User: A tryptophan near the end of a small bacterial protein's chain, sitting among greasy and acidic neighbors, looks like a natural handle for a binder. The protein is an Enterobacterales gene expression modulator, and the starting binder is a nanobody.
Target sequence: MQYARTMTKKDWLYILRQLRHKESLEKIIDKKNYELSDAELAVFWGAADHRLAELITGTLYDHVPVEIWRHVR
Starting nanobody: QVQLVESGGGLVQAGGSLRLSCAVSGRSISRYSMGWFRQAPGKEREFVAGIRYRNGETYVADSAKGRFTISRDNAKNSVYLQMDSLKPEDTALYYCAARRPLKLRNIDDEEYYSYWGQGTQVTVSS

Predicted structure:
Amino acid sequence: MQYARTMTKKDWLYILRQLRHKESLEKIIDKKNYELSDAELAVFWGAADHRLAELITGTLYDHVPVEIWRHVR
Amino acid sequence: QVQLVESGGGLVQAGGSLRLSCAVSGRSISRYSMGWFRQAPGKEREFVAGIRYRNGETYVADSAKGRFTISRDNAKNSVYLQMDSLKPEDTALYYCAARRPLKLRNIDDEEYYSYWGQGTQVTVSS
Repeated sequence: MQYARTMTKKDWLYILRQLRHKESLEKIIDKKNYELSDAELAVFWGAADHRLAELITGTLYDHVPVEIWRHVR
Repeated sequence: QVQLVESGGGLVQAGGSLRLSCAVSGRSISRYSMGWFRQAPGKEREFVAGIRYRNGETYVADSAKGRFTISRDNAKNSVYLQMDSLKPEDTALYYCAARRPLKLRNIDDEEYYSYWGQGTQVTVSS
């Protein structure tokens, strides 16, 4: 994507929400991990975590509830 | 494409110290969360220490707290495990591993580590 360095978390989440399965999400994660700079990856990983939470819980969120993160070490 | 090679293992007396190194090639370690695992004969592989990509936060298993420290050196593309106050119970084959930095998966969850080294043997004599 020509605009990867200017992408927000929201922009990434919109793209990642087209993916319905963890396997598809993993493929995009691998590709973006290869393509993006470290700064761009920081934003992307926020969106990837958000979408993973949605796929695991079966629920779409505007903001992932704090309880989901609090028990992750 | 990511390759990990552990070194620094050996034979050491109880109470001694060792520093394990994990040299990473193919990709920058800045792109992964990293962990150390160990496996003693007849036991399941267990988490020892990890360092998260995003915030650099470190985690050490209860059995090693206060004795082991994980660190990374981006310039050398390497991860280290400083092991102090070694006990015979620390005898094991030690593995370096890398995973995608997904927050919802605990750093100690072996299932999410995609890349593994061959291991380096640590033997602690009494």
How do the two meet?

Advisor: That tryptophan is the target's Trp69. In the starting model the nanobody's third CDR loop, CDR3, lies across it: the binder's Leu104 touches Trp69, Leu52, Ala53 and Ile68, while its Leu102 meets the target's Ile29 and Trp45. In CDR1, the binder's Arg31 forms a salt bridge with the target's Asp38. Numbering runs sequentially along each chain, not by an antibody scheme. Everything here, structures and outcomes alike, is computed; no binding has been measured.

User: Start with CDR3, then. What does Arg105 to Tyr do?

Advisor: It is computed to be strongly favorable, and the candidate becomes the baseline. Arg105 sits near the target's Lys22, a like charge. Tyr105 instead hydrogen-bonds to the target's Glu26 and rests against Glu26 and Leu52. Relief from the repulsion, plus an aromatic ring beside a greasy leucine, probably helps.

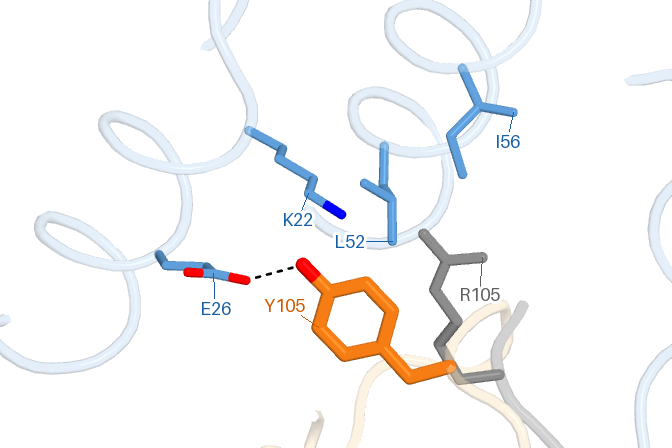
Arg105 to Tyr near the target's Lys22, Glu26, Leu52 and Ile56, with the old side chain gray, the new one orange and target residues blue. In every panel, a dashed line is a polar contact in that particular model; the text follows the consensus of the predictions, so the two can differ.

User: Two positions earlier is Lys103, by the target's Asp49 and Trp69. What about Lys103 to Arg?

Advisor: Predicted affinity stays about level, so the baseline is unchanged. The binder's backbone at 103 keeps its hydrogen bond to Asp49, and the side chain still lies on Trp69, though it no longer rests against Asp49. One positive charge replaces another, which may be why little changes.

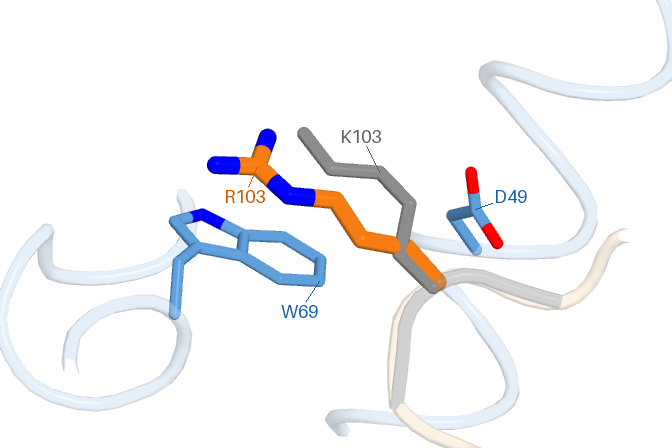
Lys103 to Arg beside the target's Asp49 and Trp69.

User: And Lys103 to Pro, on the same baseline?

Advisor: This candidate ranks far lower in the prediction, and the baseline stands. The model gives no reliable placement for the variant, so its new contacts can't be read. Proline lacks a backbone N–H and stiffens the chain, so the backbone hydrogen bond to Asp49 is probably lost.

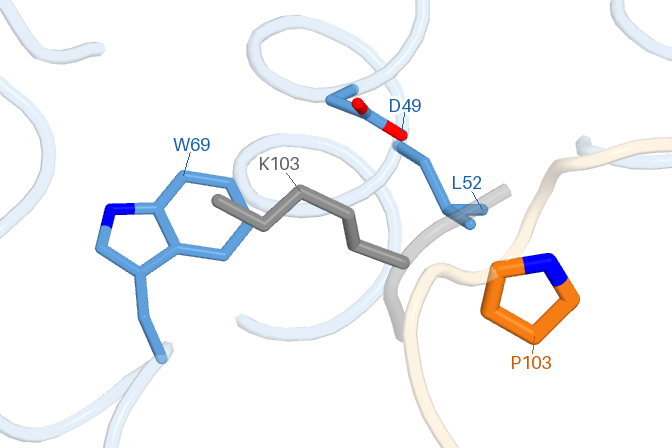
Lys103 to Pro, laid onto the earlier design's pose, near the target's Asp49, Leu52 and Trp69.

User: Now three mutations together: Arg52 to Gly and Tyr53 to His in CDR2, with Pro101 to Ser in CDR3.

Advisor: The trio is a far poorer predicted binder and is not kept. In the baseline, Arg52's side chain hydrogen-bonds to the backbone of the target's Arg73, Tyr53 both touches and hydrogen-bonds to Trp45, and Pro101 also covers Trp45. The variant's pose is too uncertain to show what replaces them. Small, polar serine may cover Trp45 less well, but nothing here separates the three.

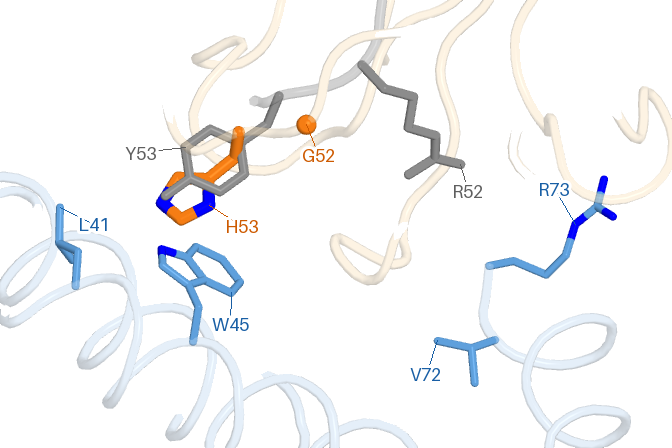
Arg52 to Gly and Tyr53 to His near the target's Leu41, Trp45, Val72 and Arg73.

User: Another trio: Tyr32 to His in CDR1, and Leu102 to Gly and Ile107 to Met in CDR3.

Advisor: It comes out far behind in the prediction, and the baseline holds. Leu102 fills a greasy patch made by the target's Ile29, Trp45, Ala48 and Leu52; glycine has no side chain to fill it, a likely part of the loss. Ile107 pairs backbone to backbone with the target's Arg73, while Tyr32 only grazes Asn33. The variant isn't placed dependably, and the shares of blame stay unknown.

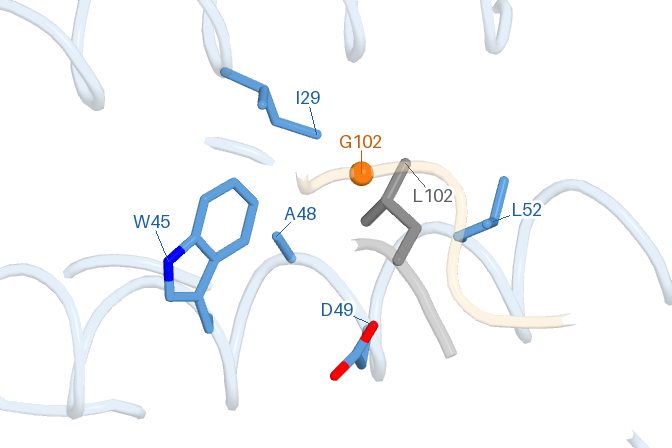
Leu102 to Gly, laid onto the earlier design's pose, near the target's Ile29, Trp45, Ala48, Asp49 and Leu52.

User: What of Arg54 to Ile and Tyr59 to Leu in CDR2, combined with Asn106 to Thr in CDR3?

Advisor: Together they are computed to be strongly unfavorable, so they are dropped. Tyr59 lies against the target's Arg73, and Asn106's side chain hydrogen-bonds to that residue's backbone; Arg54 makes only slight contact with Ala42. Disturbing the hold on Arg73 may matter, but the variant's interface is unresolved and the mutations are not tested apart.

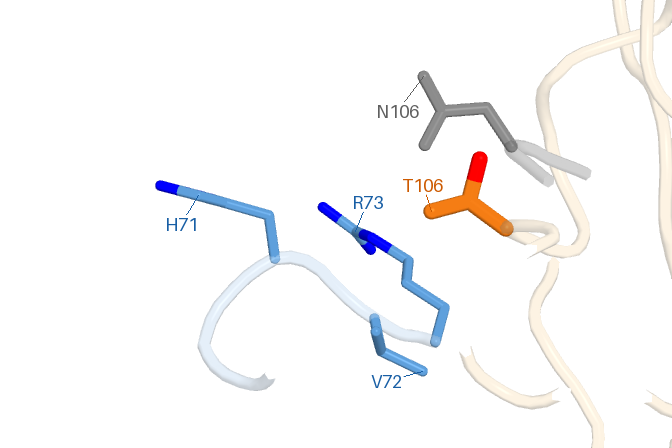
Asn106 to Thr near the target's His71, Val72 and Arg73.

User: Next, Arg52 to Asn and Tyr53 to Gly in CDR2, together with Lys103 to Arg.

Advisor: This one is a better predicted binder and becomes the baseline. Asn52 and Gly53 give up the contacts with the target's Arg73 and Trp45, yet the neighboring Arg54 now covers Trp45 and forms a salt bridge with Asp49. Smaller side chains may leave it room. Arg103 keeps the backbone hydrogen bond to Asp49 and its contact with Trp69. Since Lys103 to Arg alone is roughly neutral, the CDR2 pair probably contributes, though it is never tested by itself.

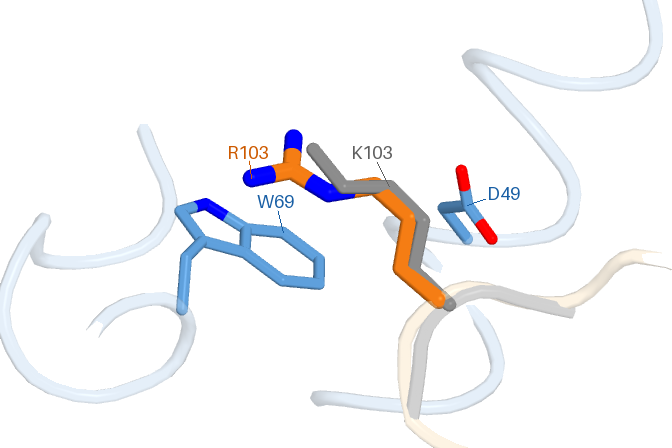
Lys103 to Arg beside the target's Asp49 and Trp69, in the candidate that also changes CDR2.

User: Arg99, at the start of CDR3, doesn't hold the target. What about Arg99 to Gly?

Advisor: Predicted affinity increases, and Gly99 joins the baseline. The contacts don't explain why: neither residue settles against the target, and the adjacent Arg100 even loses its contact with Ile29.

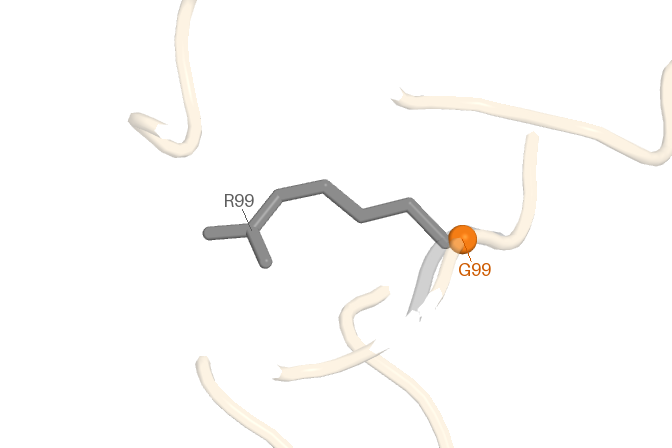
Arg99 to Gly, with no target residue close enough to be drawn.

User: Arg100 now forms salt bridges with the target's Glu26 and Asp30. What does Arg100 to Ile do?

Advisor: It ranks about even with the baseline, which stays. Ile100 gives up both salt bridges but touches Glu26, Ile29, Asp30 and Trp45, while the binder's Tyr32 and Tyr115 pick up hydrogen bonds to Asp30. Greasy contact may roughly offset the lost charge pairing.

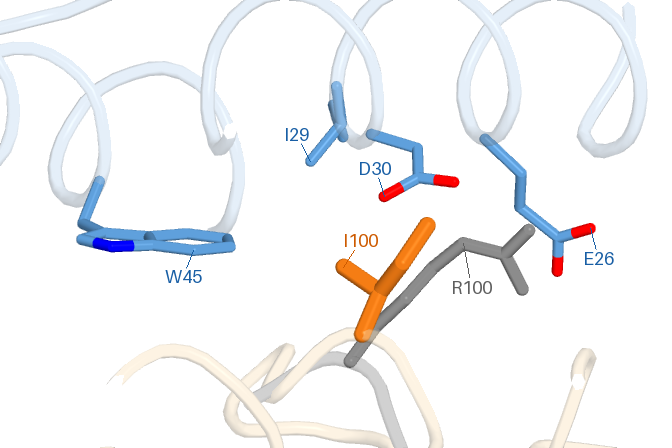
Arg100 to Ile near the target's Glu26, Ile29, Asp30 and Trp45.

User: Then a trio: Tyr59 to Phe in CDR2, with Leu104 to Pro and Asn106 to Ala in CDR3.

Advisor: It is a far poorer predicted binder, and none of it is kept. Leu104 sits among the target's Leu52, Ala53, Ile56, Ile68 and Trp69, where proline's stiff ring may fit badly. Alanine at 106 cannot make the side-chain hydrogen bond to Arg73's backbone, and Tyr59 had been lying on Arg73. With no trustworthy pose, their separate effects remain open.

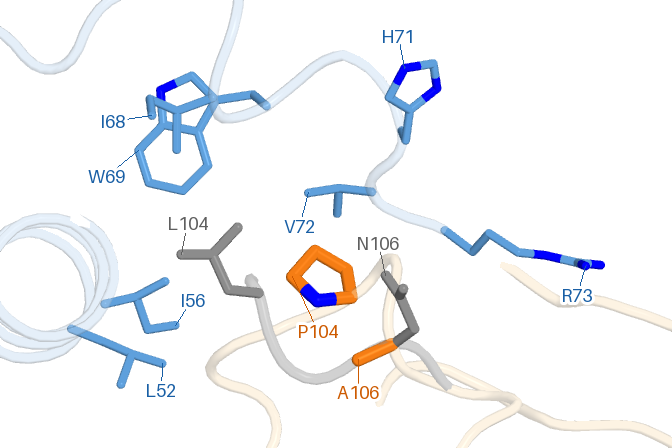
Leu104 to Pro and Asn106 to Ala, laid onto the earlier design's pose, near the target's Leu52, Ile56, Ile68, Trp69, His71, Val72 and Arg73.

User: Back to 103: Arg103 to Met?

Advisor: No real change is predicted, and the baseline remains. Met103 keeps the backbone hydrogen bond to Asp49 and the contacts with Asp49 and Trp69, and adds the target's Val72. A charge seems unnecessary here, perhaps because the greasy side chain still suits Trp69.

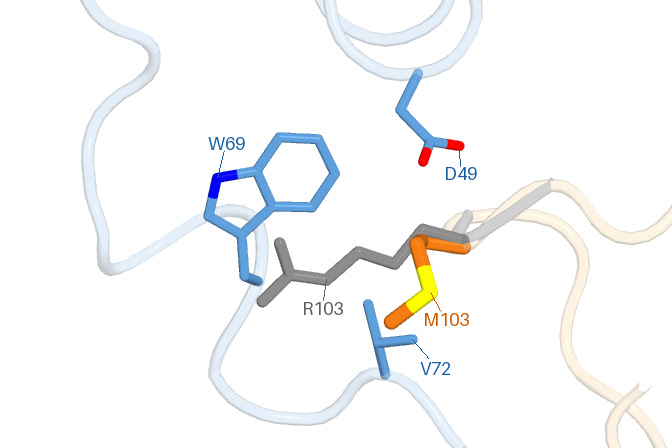
Arg103 to Met near the target's Asp49, Trp69 and Val72.

User: And Arg100 to Tyr, an aromatic where isoleucine was tried?

Advisor: This candidate ranks lower and is set aside. Tyr100 loses the salt bridges to Glu26 and Asp30, but it touches both residues and Ile29, and hydrogen-bonds to Asp30. The binder's Arg27 and Glu111 even gain salt bridges, to the target's Asp30 and Lys22. The contacts don't account for the drop, since isoleucine also gives up Arg100's charge without a clear cost.

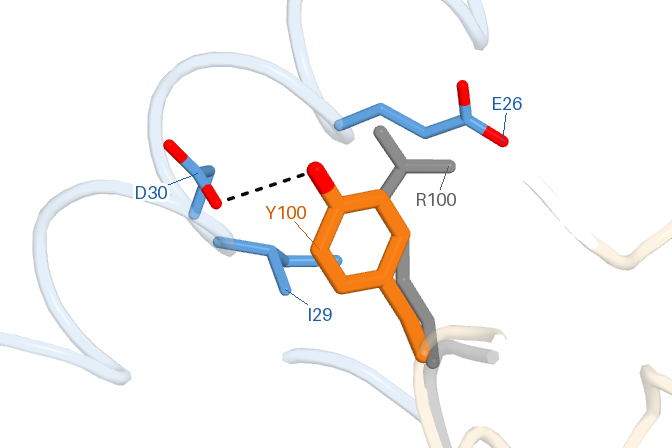
Arg100 to Tyr near the target's Glu26, Ile29 and Asp30.

User: Does Arg103 to Tyr behave differently from methionine?

Advisor: Hardly: it comes out level in the prediction, and the baseline is kept. Tyr103 retains the backbone hydrogen bond to Asp49, lies on Asp49 and Trp69, and reaches Val72. Asn106 loses its hydrogen bond to Arg73's backbone, which the aromatic contact may offset.

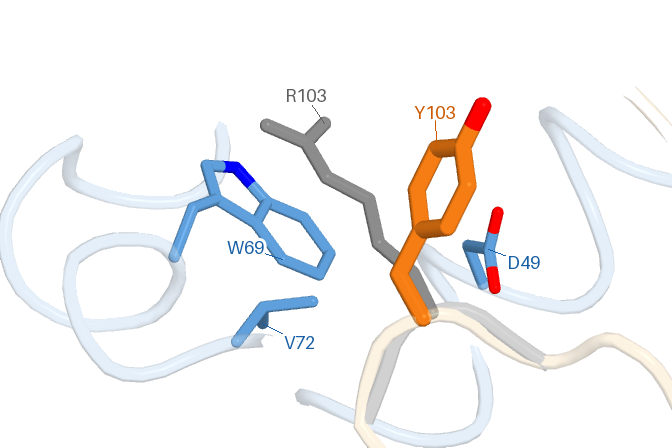
Arg103 to Tyr near the target's Asp49, Trp69 and Val72.

User: Try Asn52 to Arg, Tyr105 to Pro and Ser114 to Asp together.

Advisor: Predicted affinity decreases sharply, and the baseline stands. Asn52 and Ser114 have no lasting contact with the target, whereas Tyr105 touches Lys22 and Leu52 and hydrogen-bonds to Glu26. Proline has neither the ring nor the hydroxyl for that role, a plausible cause, but the pose is unreliable and the three are never separated.

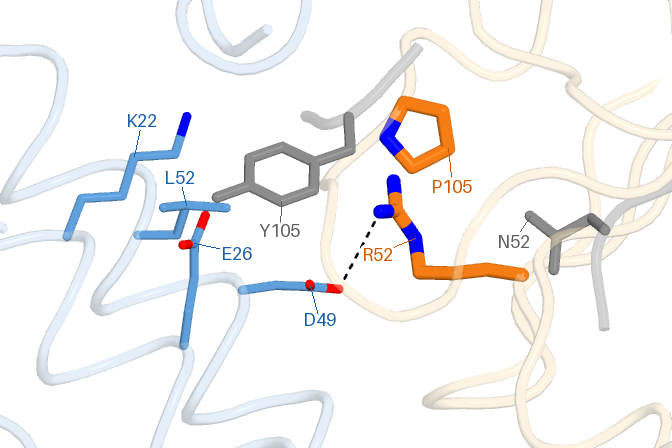
Tyr105 to Pro and Asn52 to Arg near the target's Lys22, Glu26, Asp49 and Leu52.

User: Now Ile29 to Val and Ser33 to Asn in CDR1, with Arg100 to Leu in CDR3.

Advisor: The combination ranks higher and becomes the baseline. Leu100 trades salt bridges for contact with the target's Glu26, Ile29 and Asp30, and the binder's Tyr32 and Tyr115 hydrogen-bond to Asp30. Leucine's greasy side chain probably suits Ile29, but similar contacts left isoleucine merely level. Val29 and Asn33 don't touch the target, so the source of the gain is unclear.

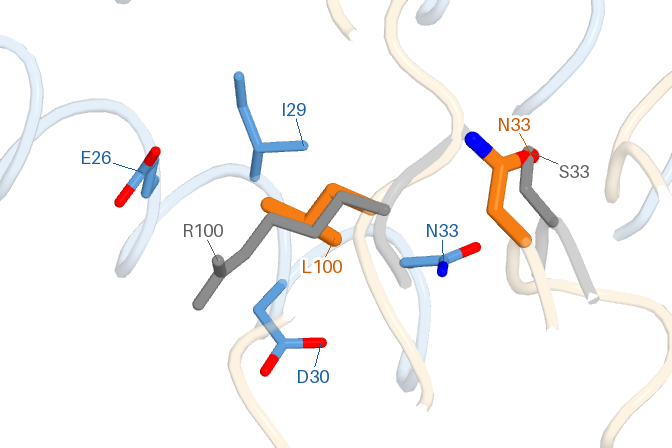
Arg100 to Leu and Ser33 to Asn near the target's Glu26, Ile29, Asp30 and Asn33.

User: Tyr32 now hydrogen-bonds to Asp30. What does Tyr32 to Phe do?

Advisor: It is predicted to be neutral, so Tyr32 stays. Phe32 lacks the hydroxyl, loses Asp30 and only brushes Asn33. Leu100 gains contact with Asn33, and Tyr105 with Lys22, which may compensate.

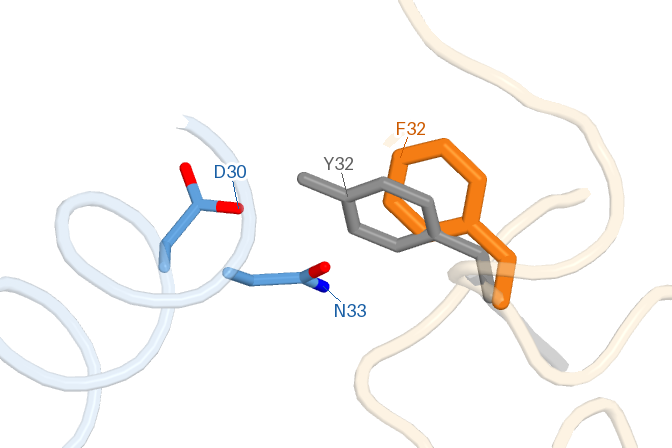
Tyr32 to Phe near the target's Asp30 and Asn33.

User: Tyr59 to Asp, Leu100 to His and Leu104 to Ile, all at once?

Advisor: They come out far behind, and the baseline is retained. Asp59 scarcely meets the target's Arg73, and Ile104 loses Ile68. His100 hydrogen-bonds to Asp30 and Asn33, but Tyr32 leaves Asp30 and Tyr105 loses its packing against Glu26. Weaker greasy contact at 104 may contribute; the mutations can't be ranked against one another.

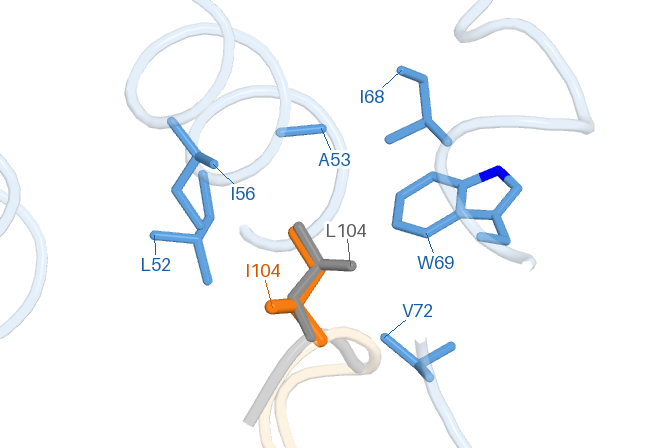
Leu104 to Ile near the target's Leu52, Ala53, Ile56, Ile68, Trp69 and Val72.

User: And Gly26 to Ile in CDR1, with Leu104 to Phe and Asn106 to Ser in CDR3?

Advisor: It is a poorer predicted binder, and the baseline is unchanged. Phe104 touches the same target residues as Leu104, and position 26 only skims Tyr34 either way. Ser106, though, loses the hydrogen bond to Arg73's backbone, perhaps because its side chain is shorter, and Tyr32 no longer rests on Asp30. Which mutation costs most is unresolved.

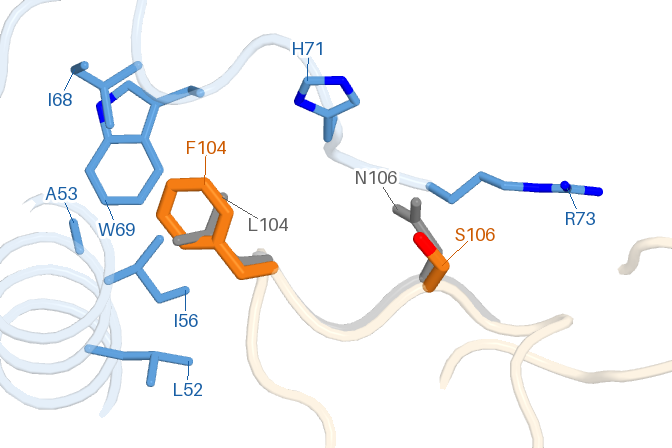
Leu104 to Phe and Asn106 to Ser near the target's Leu52, Ala53, Ile56, Ile68, Trp69, His71 and Arg73.

User: So which design stands at the end?

Advisor: The one with Val29, Asn33, Asn52, Gly53, Gly99, Leu100, Arg103 and Tyr105, computed to be far better than the start.
Final nanobody: QVQLVESGGGLVQAGGSLRLSCAVSGRSVSRYNMGWFRQAPGKEREFVAGINGRNGETYVADSAKGRFTISRDNAKNSVYLQMDSLKPEDTALYYCAAGLPLRLYNIDDEEYYSYWGQGTQVTVSS

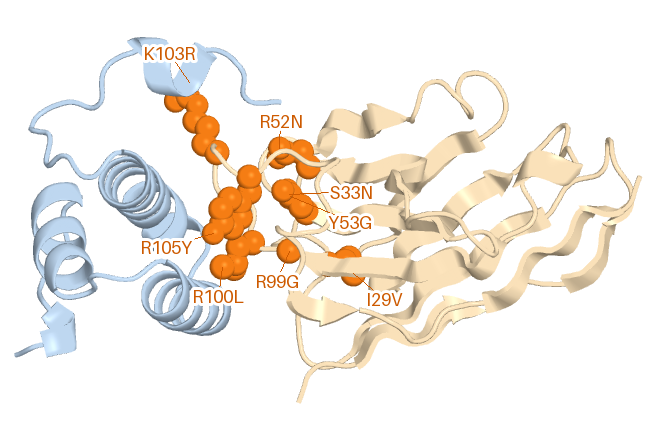
The whole final complex, with the target pale blue, the binder pale orange and the side chains that differ from the start as orange spheres.

User: What does this target want from a binder?

Advisor: The predictions favor a greasy CDR3 center. Leu104 among the target's Leu52, Ala53, Ile56, Ile68 and Trp69, and Leu102 against Ile29, Trp45, Ala48 and Leu52, are worth keeping; every candidate that changes either ranks lower, though always with other mutations alongside. Pro101 on Trp45 deserves the same caution.

At 105, tyrosine is clearly preferred to arginine, whose charge sits near Lys22. Position 103 accepts lysine, arginine, methionine or tyrosine while its backbone holds Asp49, but proline is to be avoided. At 100, arginine and isoleucine come out level and tyrosine worse; leucine is in the best design, without proof that it drives the gain.

Around the edge, Asn106 and Tyr59 meet Arg73, and their replacements appear only in losing combinations, so keeping them is prudent rather than proven. Small residues at 52 and 53 go with Arg54 reaching Asp49 and Trp45. Arg31, paired with Asp38, is never varied, so its importance is an expectation. The hydroxyl of Tyr32 seems dispensable.